# Fitting a helical minibinder to a C-type lectin domain protein

How can a small protein cover an oily helix while also satisfying the polar groups around it? That was the problem posed by this site on a C-type lectin domain-containing protein from Archelosauria. Valine, leucine, isoleucine and phenylalanine side chains lay close to hydroxyls, a carboxylate and backbone groups, which are costly to bury without a partner.

The target's sequence: MYCASVFSLVWIFINGNSAGEKTFQANGSEGDFETSKATCSQAGGLLASPRNSAENTAIHQIVVRHNKKAFIGINDIQTEGTFKYLSGEAIRYSNWAAGEPNNGGGTEDCVEIYPDGRWNDRSCNEKRLIICEF

The starting design, a minibinder of 67 residues: QALMAFLRRVARDPSQRRRFRRLTRRQLQFVRRRLRRRRASGSSSSAAAADESLIQELENILQYLQN

The binder's first two helices met the target's Val6, Leu9, Val10, Ile12, Phe13 and Ile14, while its third touched the target's Ser5 and Val6. Each candidate came from mutating the best binder so far, which we called the parent. All structures and binding effects came from computation, not experiment.

## 1. Positions 19, 24 and 30

We began with phenylalanine in place of Arg19, tryptophan in place of Thr24 and asparagine in place of Phe30. Computed binding went down sharply.

In the parent, Arg19 lay against the target's Phe13, Ser18 and Glu21 and hydrogen-bonded to its Thr23, something a phenyl ring could not do. The binder's Thr24 touched the target's Leu9, and Phe30 covered the target's Gln42 and Gly44. The candidate could not be placed reliably, so the lost bond, added bulk and missing ring all remained suspects.

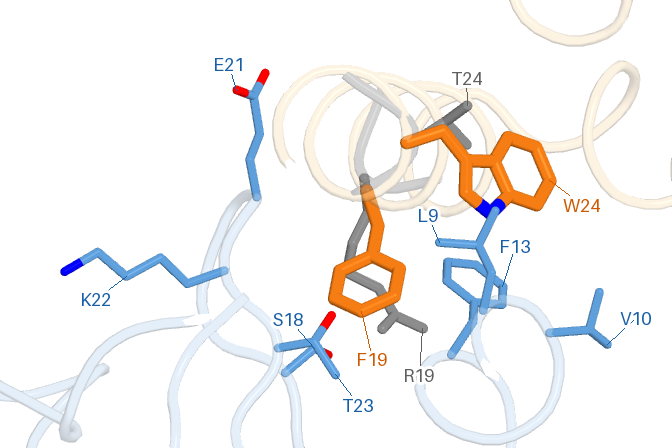
Phenylalanine in place of Arg19 and tryptophan in place of Thr24, overlaid on the parent's pose, with old side chains gray, new ones orange, and target residues including Leu9, Phe13 and Thr23 blue. Dashes in these pictures mark polar contacts in a single prediction; the discussion ignores those that don't recur across predictions.

## 2. Positions 10, 18, 24 and 54

Next came tryptophan in place of Val10, asparagine in place of Arg18, methionine in place of Thr24 and valine in place of Leu54. This was a far poorer predicted binder.

No dependable complex emerged. The parent's Arg18 had formed a salt bridge with the target's Glu21, which neutral asparagine could not keep, and Leu54 had reached the target's Ser5. Larger side chains near the target's Phe13 and Leu9 may also have crowded the interface.

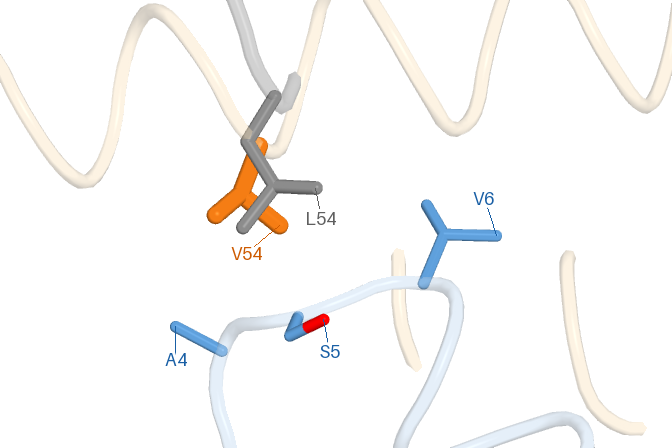
Valine in place of Leu54, beside the target's Ala4, Ser5 and Val6.

## 3. Position 27

With arginine in place of Gln27 as the only mutation, computed binding went up.

Glutamine had simply rested on the target's Leu9. Arginine kept that contact, reached the target's Ala4, and hydrogen-bonded to its Ser8 and the backbone of its Ser5 and Ala43. The likely advantage was arginine's dual character: a hydrocarbon stem for the leucine, and a tip rich in donors for the oxygens beyond. Nearby contacts also shifted, and the binder's Arg26 gained a hydrogen bond to the target's backbone at Phe134. This candidate became the parent.

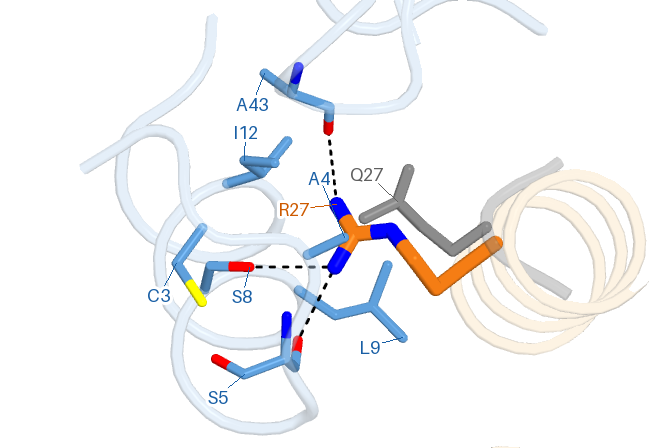
Arginine in place of Gln27, among the target's Ala4, Ser5, Ser8, Leu9 and Ala43.

## 4. Position 57

Leucine in place of Glu57 was predicted to be very harmful.

Both side chains touched the target's Val6, so the local contacts did not explain it. Farther away, the binder lost hydrogen bonds to the target's Ser18 and Phe134. Perhaps glutamate's negative charge helped to steady this arginine-rich binder.

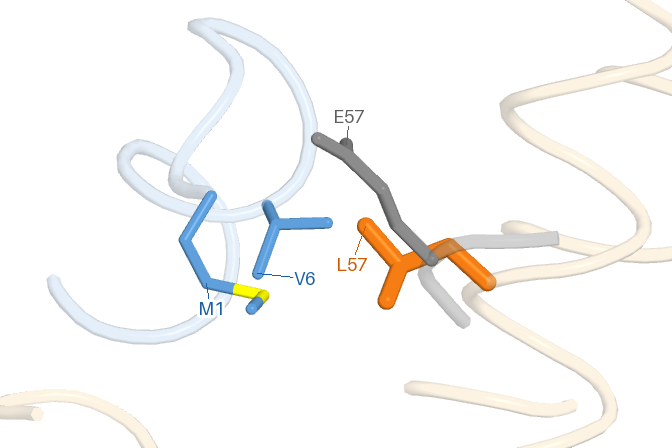
Leucine in place of Glu57, near the target's Met1 and Val6.

## 5. Positions 6, 19, 27 and 54

This candidate combined tryptophan in place of Phe6, isoleucine in place of Arg19, tyrosine in place of Arg27 and methionine in place of Leu54. It was expected to be a much weaker binder.

Tryptophan covered the same target residues as before, Val10, Phe13 and Ile14, and methionine added the target's Cys3. But isoleucine and tyrosine, lying against the target's Phe13 and Ser5 respectively, made none of the arginines' hydrogen bonds. Losing those bonds was a plausible cause, though no mutation was isolated.

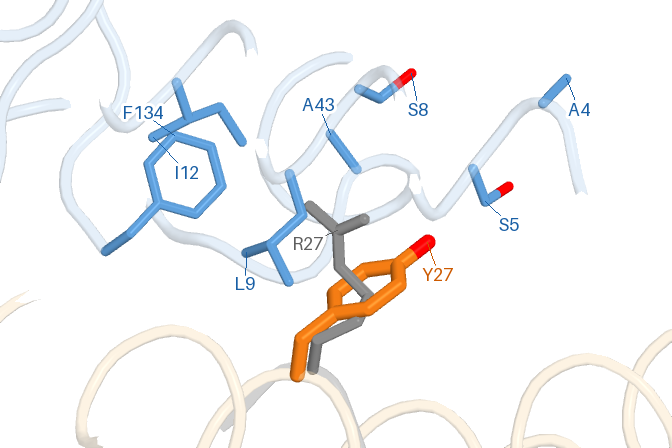
Tyrosine in place of Arg27, with the target's Ser5, Ser8, Leu9 and Ala43.

## 6. Positions 6, 19 and 27

Methionine in place of Phe6, with histidine in place of both Arg19 and Arg27, sent computed binding far down.

The binder's position became uncertain. Histidine was probably too short to reproduce the arginines' bonds to the target's Thr23 and Ser8, while flexible methionine offered the hydrophobic helix no flat ring.

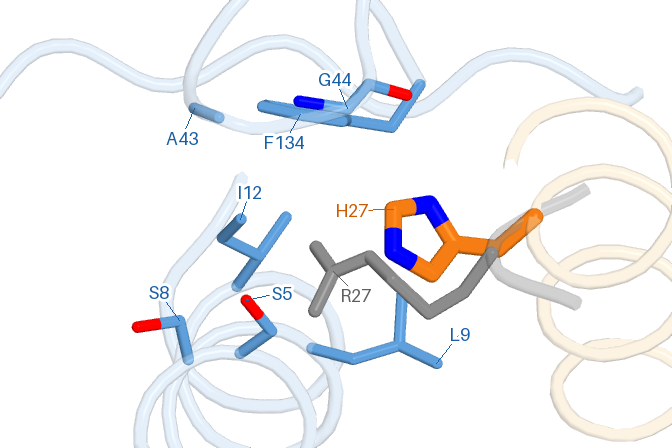
Histidine in place of Arg27, with the target's Ser8, Leu9, Ile12 and Ala43.

## 7. Position 27

What about histidine in place of Arg27 alone? It gave a poorer predicted binder.

The ring sat against the target's Cys3 and Leu9, but the hydrogen bonds to its Ser5, Ser8 and Ala43 were gone, suggesting that filling the space was not enough. The drop was smaller than the previous candidate's, which implicated one or both of the other mutations there as well.

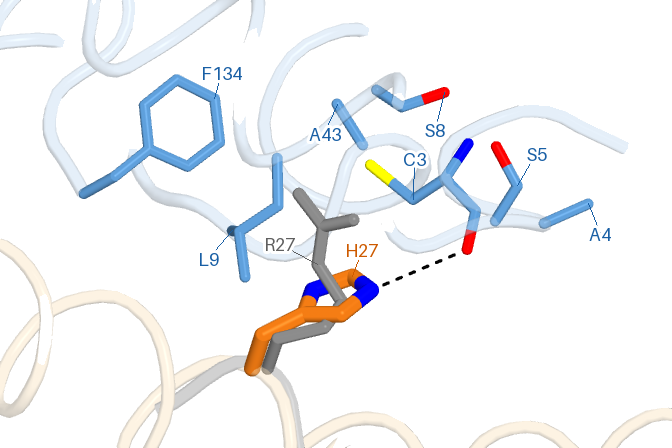
Histidine in place of Arg27, near the target's Cys3, Ser5, Ser8 and Leu9.

## 8. Positions 16, 22, 24 and 63

Here we had aspartate in place of Gln16, histidine in place of Arg22, valine in place of Thr24 and arginine in place of Gln63. Together they were predicted to be helpful.

Aspartate still met the target's Phe13, and histidine its Glu21. Valine only grazed the target's Leu9, and the new arginine had no lasting partner. Elsewhere, the binder's Arg19 traded its hydrogen bond with the target's Ser18 for one with the backbone of Phe13, Leu23 reached the target's Ile12, and Arg26 lost its bond to the target's Phe134. The second helix may have settled more favorably, but no single mutation could claim the credit. All four were carried forward.

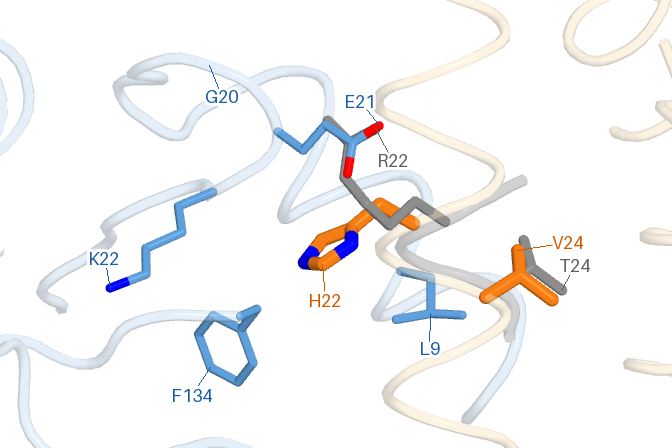
Histidine in place of Arg22 and valine in place of Thr24, with the target's Leu9, Glu21 and Phe134.

## 9. Positions 16, 18, 19 and 57

The new parent received arginine in place of Asp16, asparagine in place of Arg18, leucine in place of Arg19 and lysine in place of Glu57. Computed binding fell steeply.

The binder shifted, leaving positions 16, 18 and 19 without stable contacts and giving up the network around the target's Phe13 and Thr23. Lysine touched the target's Ser5 instead of Val6. Both the lost hydrogen bonds and the charge reversals could have contributed.

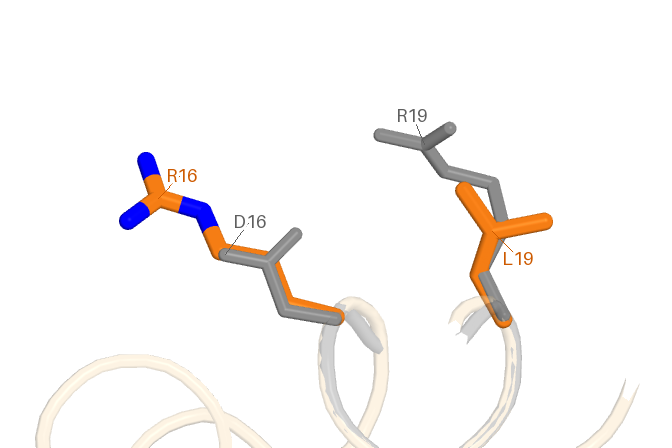
Leucine in place of Arg19 and arginine in place of Asp16, with the parent overlaid on the new pose and no target residue near enough to draw.

## 10. Position 29

Glutamate in place of Gln29 was predicted to be harmless, with no clear gain.

Neither residue engaged the target consistently, so the new charge presumably had little to attract or repel across the interface. The parent was kept.

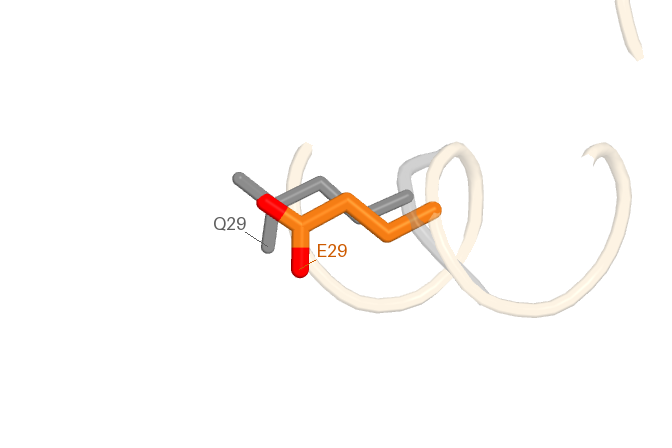
Glutamate in place of Gln29, with no target residue in drawing range.

## 11. Position 46

With alanine in place of Ser46, computed binding stayed about level.

Alanine generally favors helices, but this third-helix position had no persistent target contact in either form, and any benefit went unseen. The mutation was not retained.

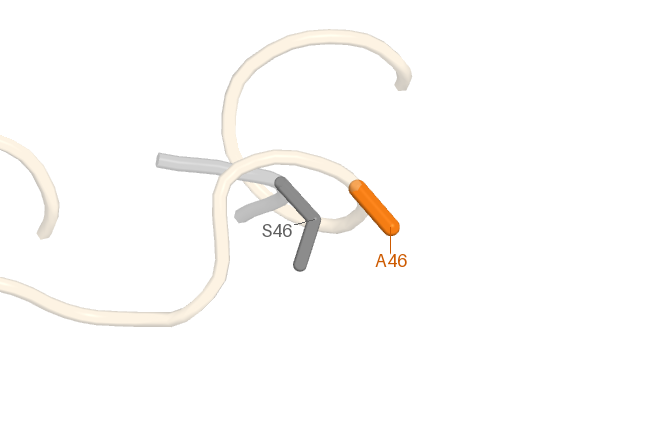
Alanine in place of Ser46, with no target residue close enough to show.

## 12. Positions 9, 17 and 60

Then came isoleucine in place of Arg9, valine in place of Arg17 and aspartate in place of Asn60. This candidate was superior by the score.

None of these positions held a steady target contact, before or after. Yet the binder's Arg27 and Phe30 now reached the target's Cys3, and Arg34 hydrogen-bonded to the target's backbone at Tyr2. The effect therefore seemed indirect, perhaps because less positive charge eased repulsion within the binder. All three mutations passed into the parent.

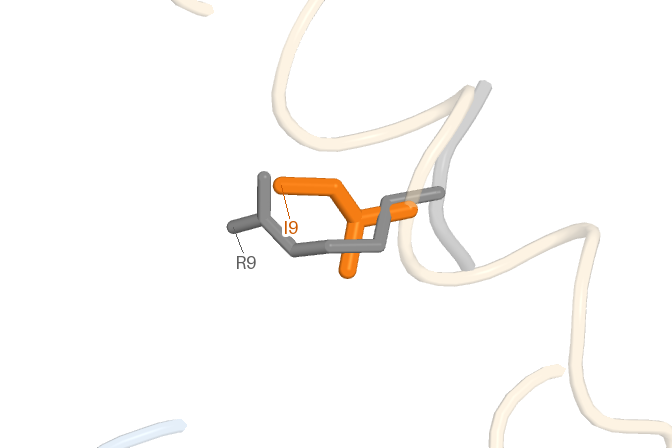
Isoleucine in place of Arg9, with no target residue near enough to appear.

## 13. Position 23

Alanine in place of Leu23 made a far poorer predicted binder.

Leucine had nestled among the target's Ile12, Phe13 and Phe134, bridging a helix and a strand. With only a methyl group there, no convincing binding arrangement was found. Because this mutation stood alone, it argued strongly that this hydrophobic spot needed filling.

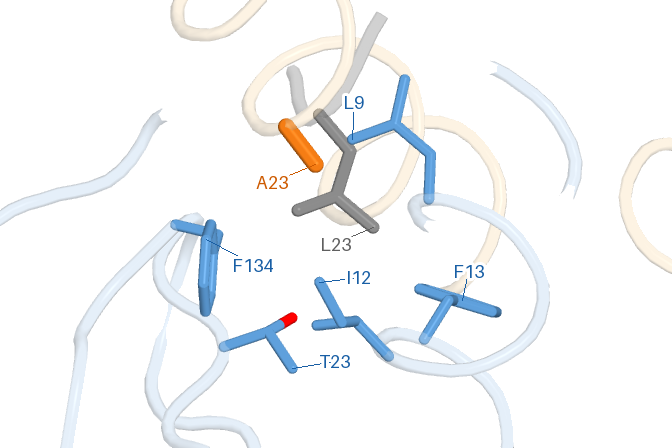
Alanine in place of Leu23, facing the target's Ile12, Phe13 and Phe134.

## 14. Positions 10, 16, 27 and 54

This candidate carried asparagine in place of both Val10 and Asp16, and valine in place of both Arg27 and Leu54. It was markedly inferior by the score.

The parent's Val10 and Asp16 had touched the target's Phe13, and Leu54 had lain on the target's Ala4 and Ser5. Valine could not supply Arg27's hydrogen bonds either. Several supports probably weakened at once, though the complex was too uncertain to show which.

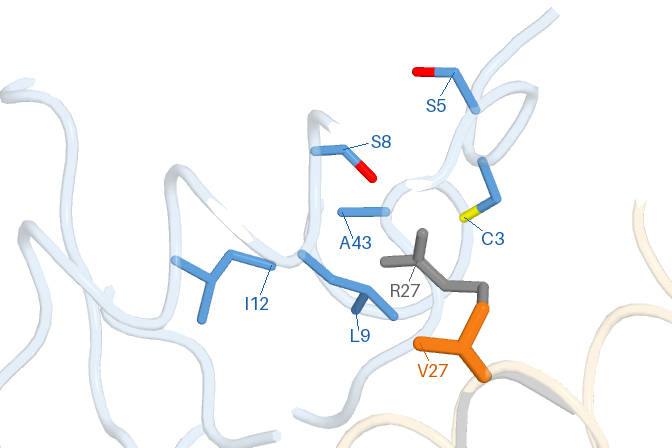
Valine in place of Arg27, overlaid on the parent's pose beside the target's Cys3, Ser8, Leu9 and Ala43.

## 15. Positions 6, 18 and 31

Glutamate in place of Phe6, histidine in place of Arg18 and leucine in place of Val31 were together predicted to be very harmful.

The parent's Arg18 and Val31 only brushed the target, whereas Phe6 covered the target's Val10, Phe13 and Ile14. A carboxylate facing that oily patch was the likeliest problem, although no trustworthy structure was available to check.

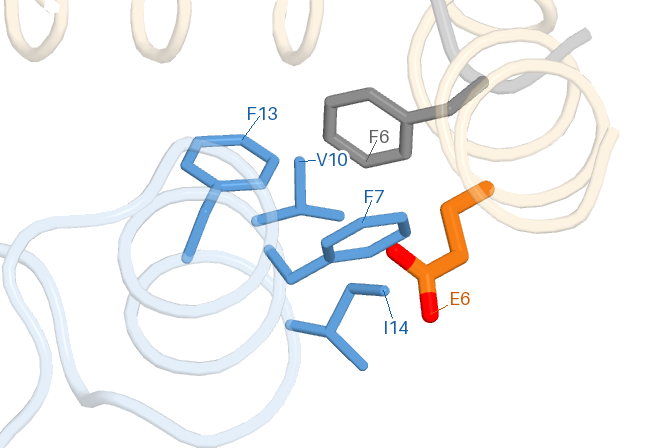
Glutamate in place of Phe6, near the target's Phe7, Val10, Phe13 and Ile14.

## 16. Positions 6, 16, 19 and 30

We then saw threonine in place of both Phe6 and Arg19, leucine in place of Asp16 and asparagine in place of Phe30. Computed binding went a long way down.

The candidate found no well-defined seat. Small polar groups had replaced rings that covered the target's helix and its Cys3 and Gly44, and threonine lacked arginine's reach toward the target's Thr23. Any of these losses might have mattered.

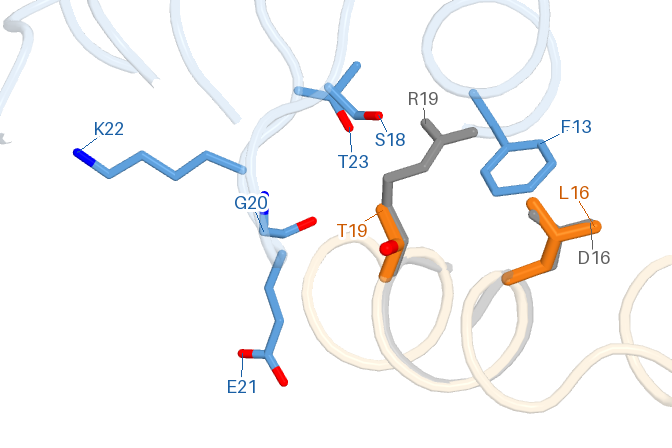
Threonine in place of Arg19 and leucine in place of Asp16, overlaid on the parent's pose near the target's Phe13, Ser18 and Thr23.

## 17. Positions 20, 26 and 30

With isoleucine in place of Phe20, tryptophan in place of Arg26 and asparagine in place of Phe30, the candidate was expected to be a much weaker binder.

Its placement was unresolved. The parent's Phe20 had spanned the target's Leu9, Val10 and Phe13, perhaps too broad a surface for isoleucine, while Arg26 had only skimmed the target's Leu46 and Phe134. Asparagine at position 30 again accompanied a large loss, but had not been tested alone.

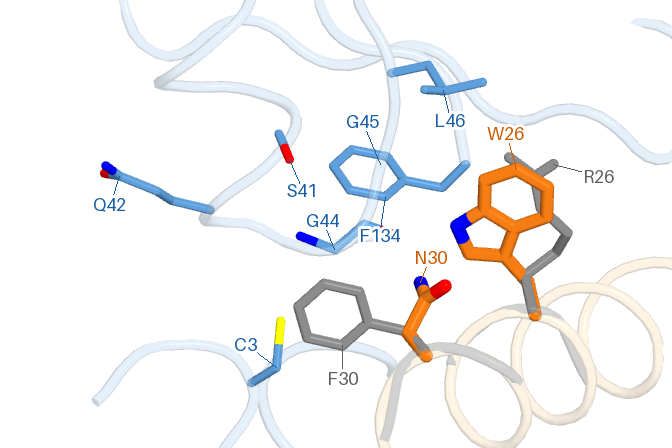
Tryptophan in place of Arg26 and asparagine in place of Phe30, overlaid on the parent's pose by the target's Cys3, Gly44, Leu46 and Phe134.

## 18. Positions 6, 26, 27 and 34

Another candidate had tyrosine in place of Phe6, valine in place of Arg26, methionine in place of Arg27 and proline in place of Arg34. It was far inferior by the score.

No reliable complex was obtained. Methionine kept a greasy stem but lacked Arg27's donors. Proline could not repeat Arg34's hydrogen bonds to the target's backbone at Tyr2 and Cys3, and may also have disrupted the second helix.

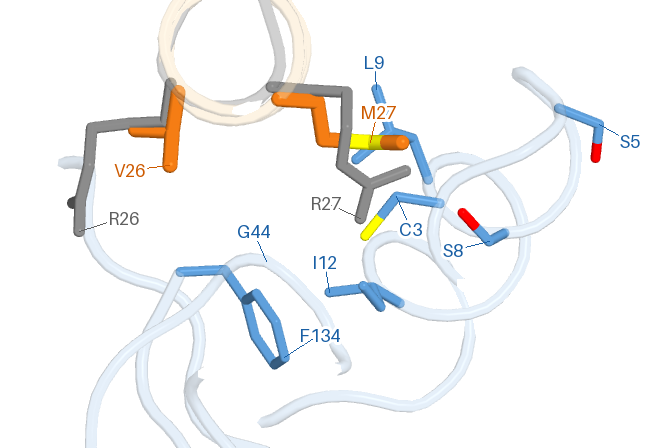
Methionine in place of Arg27 and valine in place of Arg26, overlaid on the parent's pose with the target's Ser8, Leu9 and Phe134.

## 19. Positions 3, 20, 57 and 61

Aspartate in place of Leu3 came with methionine in place of Phe20, arginine in place of Glu57 and leucine in place of Ile61. Computed binding dropped heavily.

The parent's Leu3, Glu57 and Ile61 had surrounded the target's Val6, with Leu3 also touching the target's Phe7. The candidate's own contacts could not be established, but a new charge at that nonpolar cluster, a reversed charge beside it and the loss of Phe20's ring were all plausible costs.

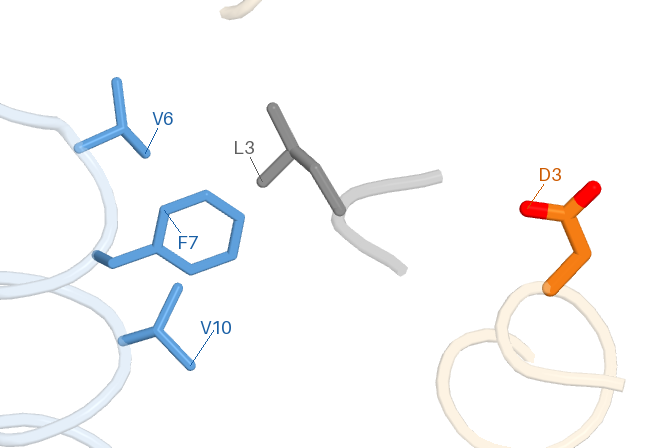
Aspartate in place of Leu3, overlaid on the parent's pose beside the target's Val6, Phe7 and Val10.

## What the predictions favored

The best design was candidate 12, a far better predicted binder than the start, with a confidently modelled interface. It united the mutations of candidates 3, 8 and 12.

Its sequence: QALMAFLRIVARDPSDVRRFRHLVRRRLQFVRRRLRRRRASGSSSSAAAADESLIQELEDILRYLQN

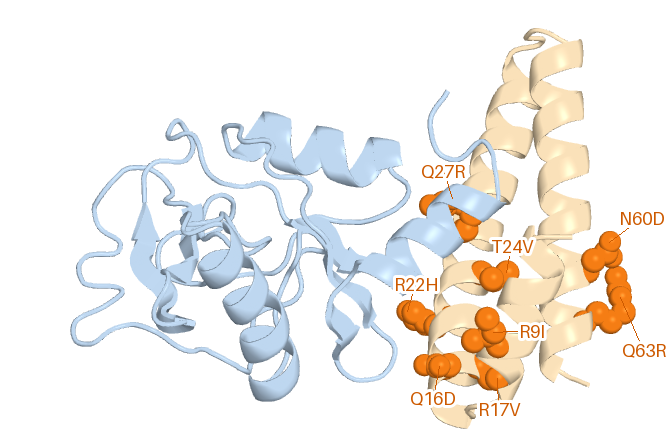
The whole final complex, with the target pale blue, the binder pale orange and side chains that differed from the start as orange spheres.

The predictions favored a hydrophobic cover for the target's helix: rings at binder positions 6 and 20, leucine at 23 among the target's Ile12, Phe13 and Phe134, and aliphatic side chains at 3, 10, 54 and 61. The binder's Phe30 extended that cover to the target's Cys3 and Gly44. Of these, only Leu23 was tested alone.

At the polar rim, they favored long hydrogen-bond donors. The clearest case was the binder's Arg27, bonding to the target's Ser8 and Ala43 backbone, while the evidence for Arg19 and Arg34 came from combined mutations. They also preferred glutamate at binder position 57, for reasons the contacts left open.

The changes to avoid were shrinking the binder's Leu23, taking away Arg27's reach and removing Glu57's negative charge. Less certainly, the predictions also disfavored replacing Arg19, putting proline in the second helix, and turning small polar or charged side chains toward the target's oily surface.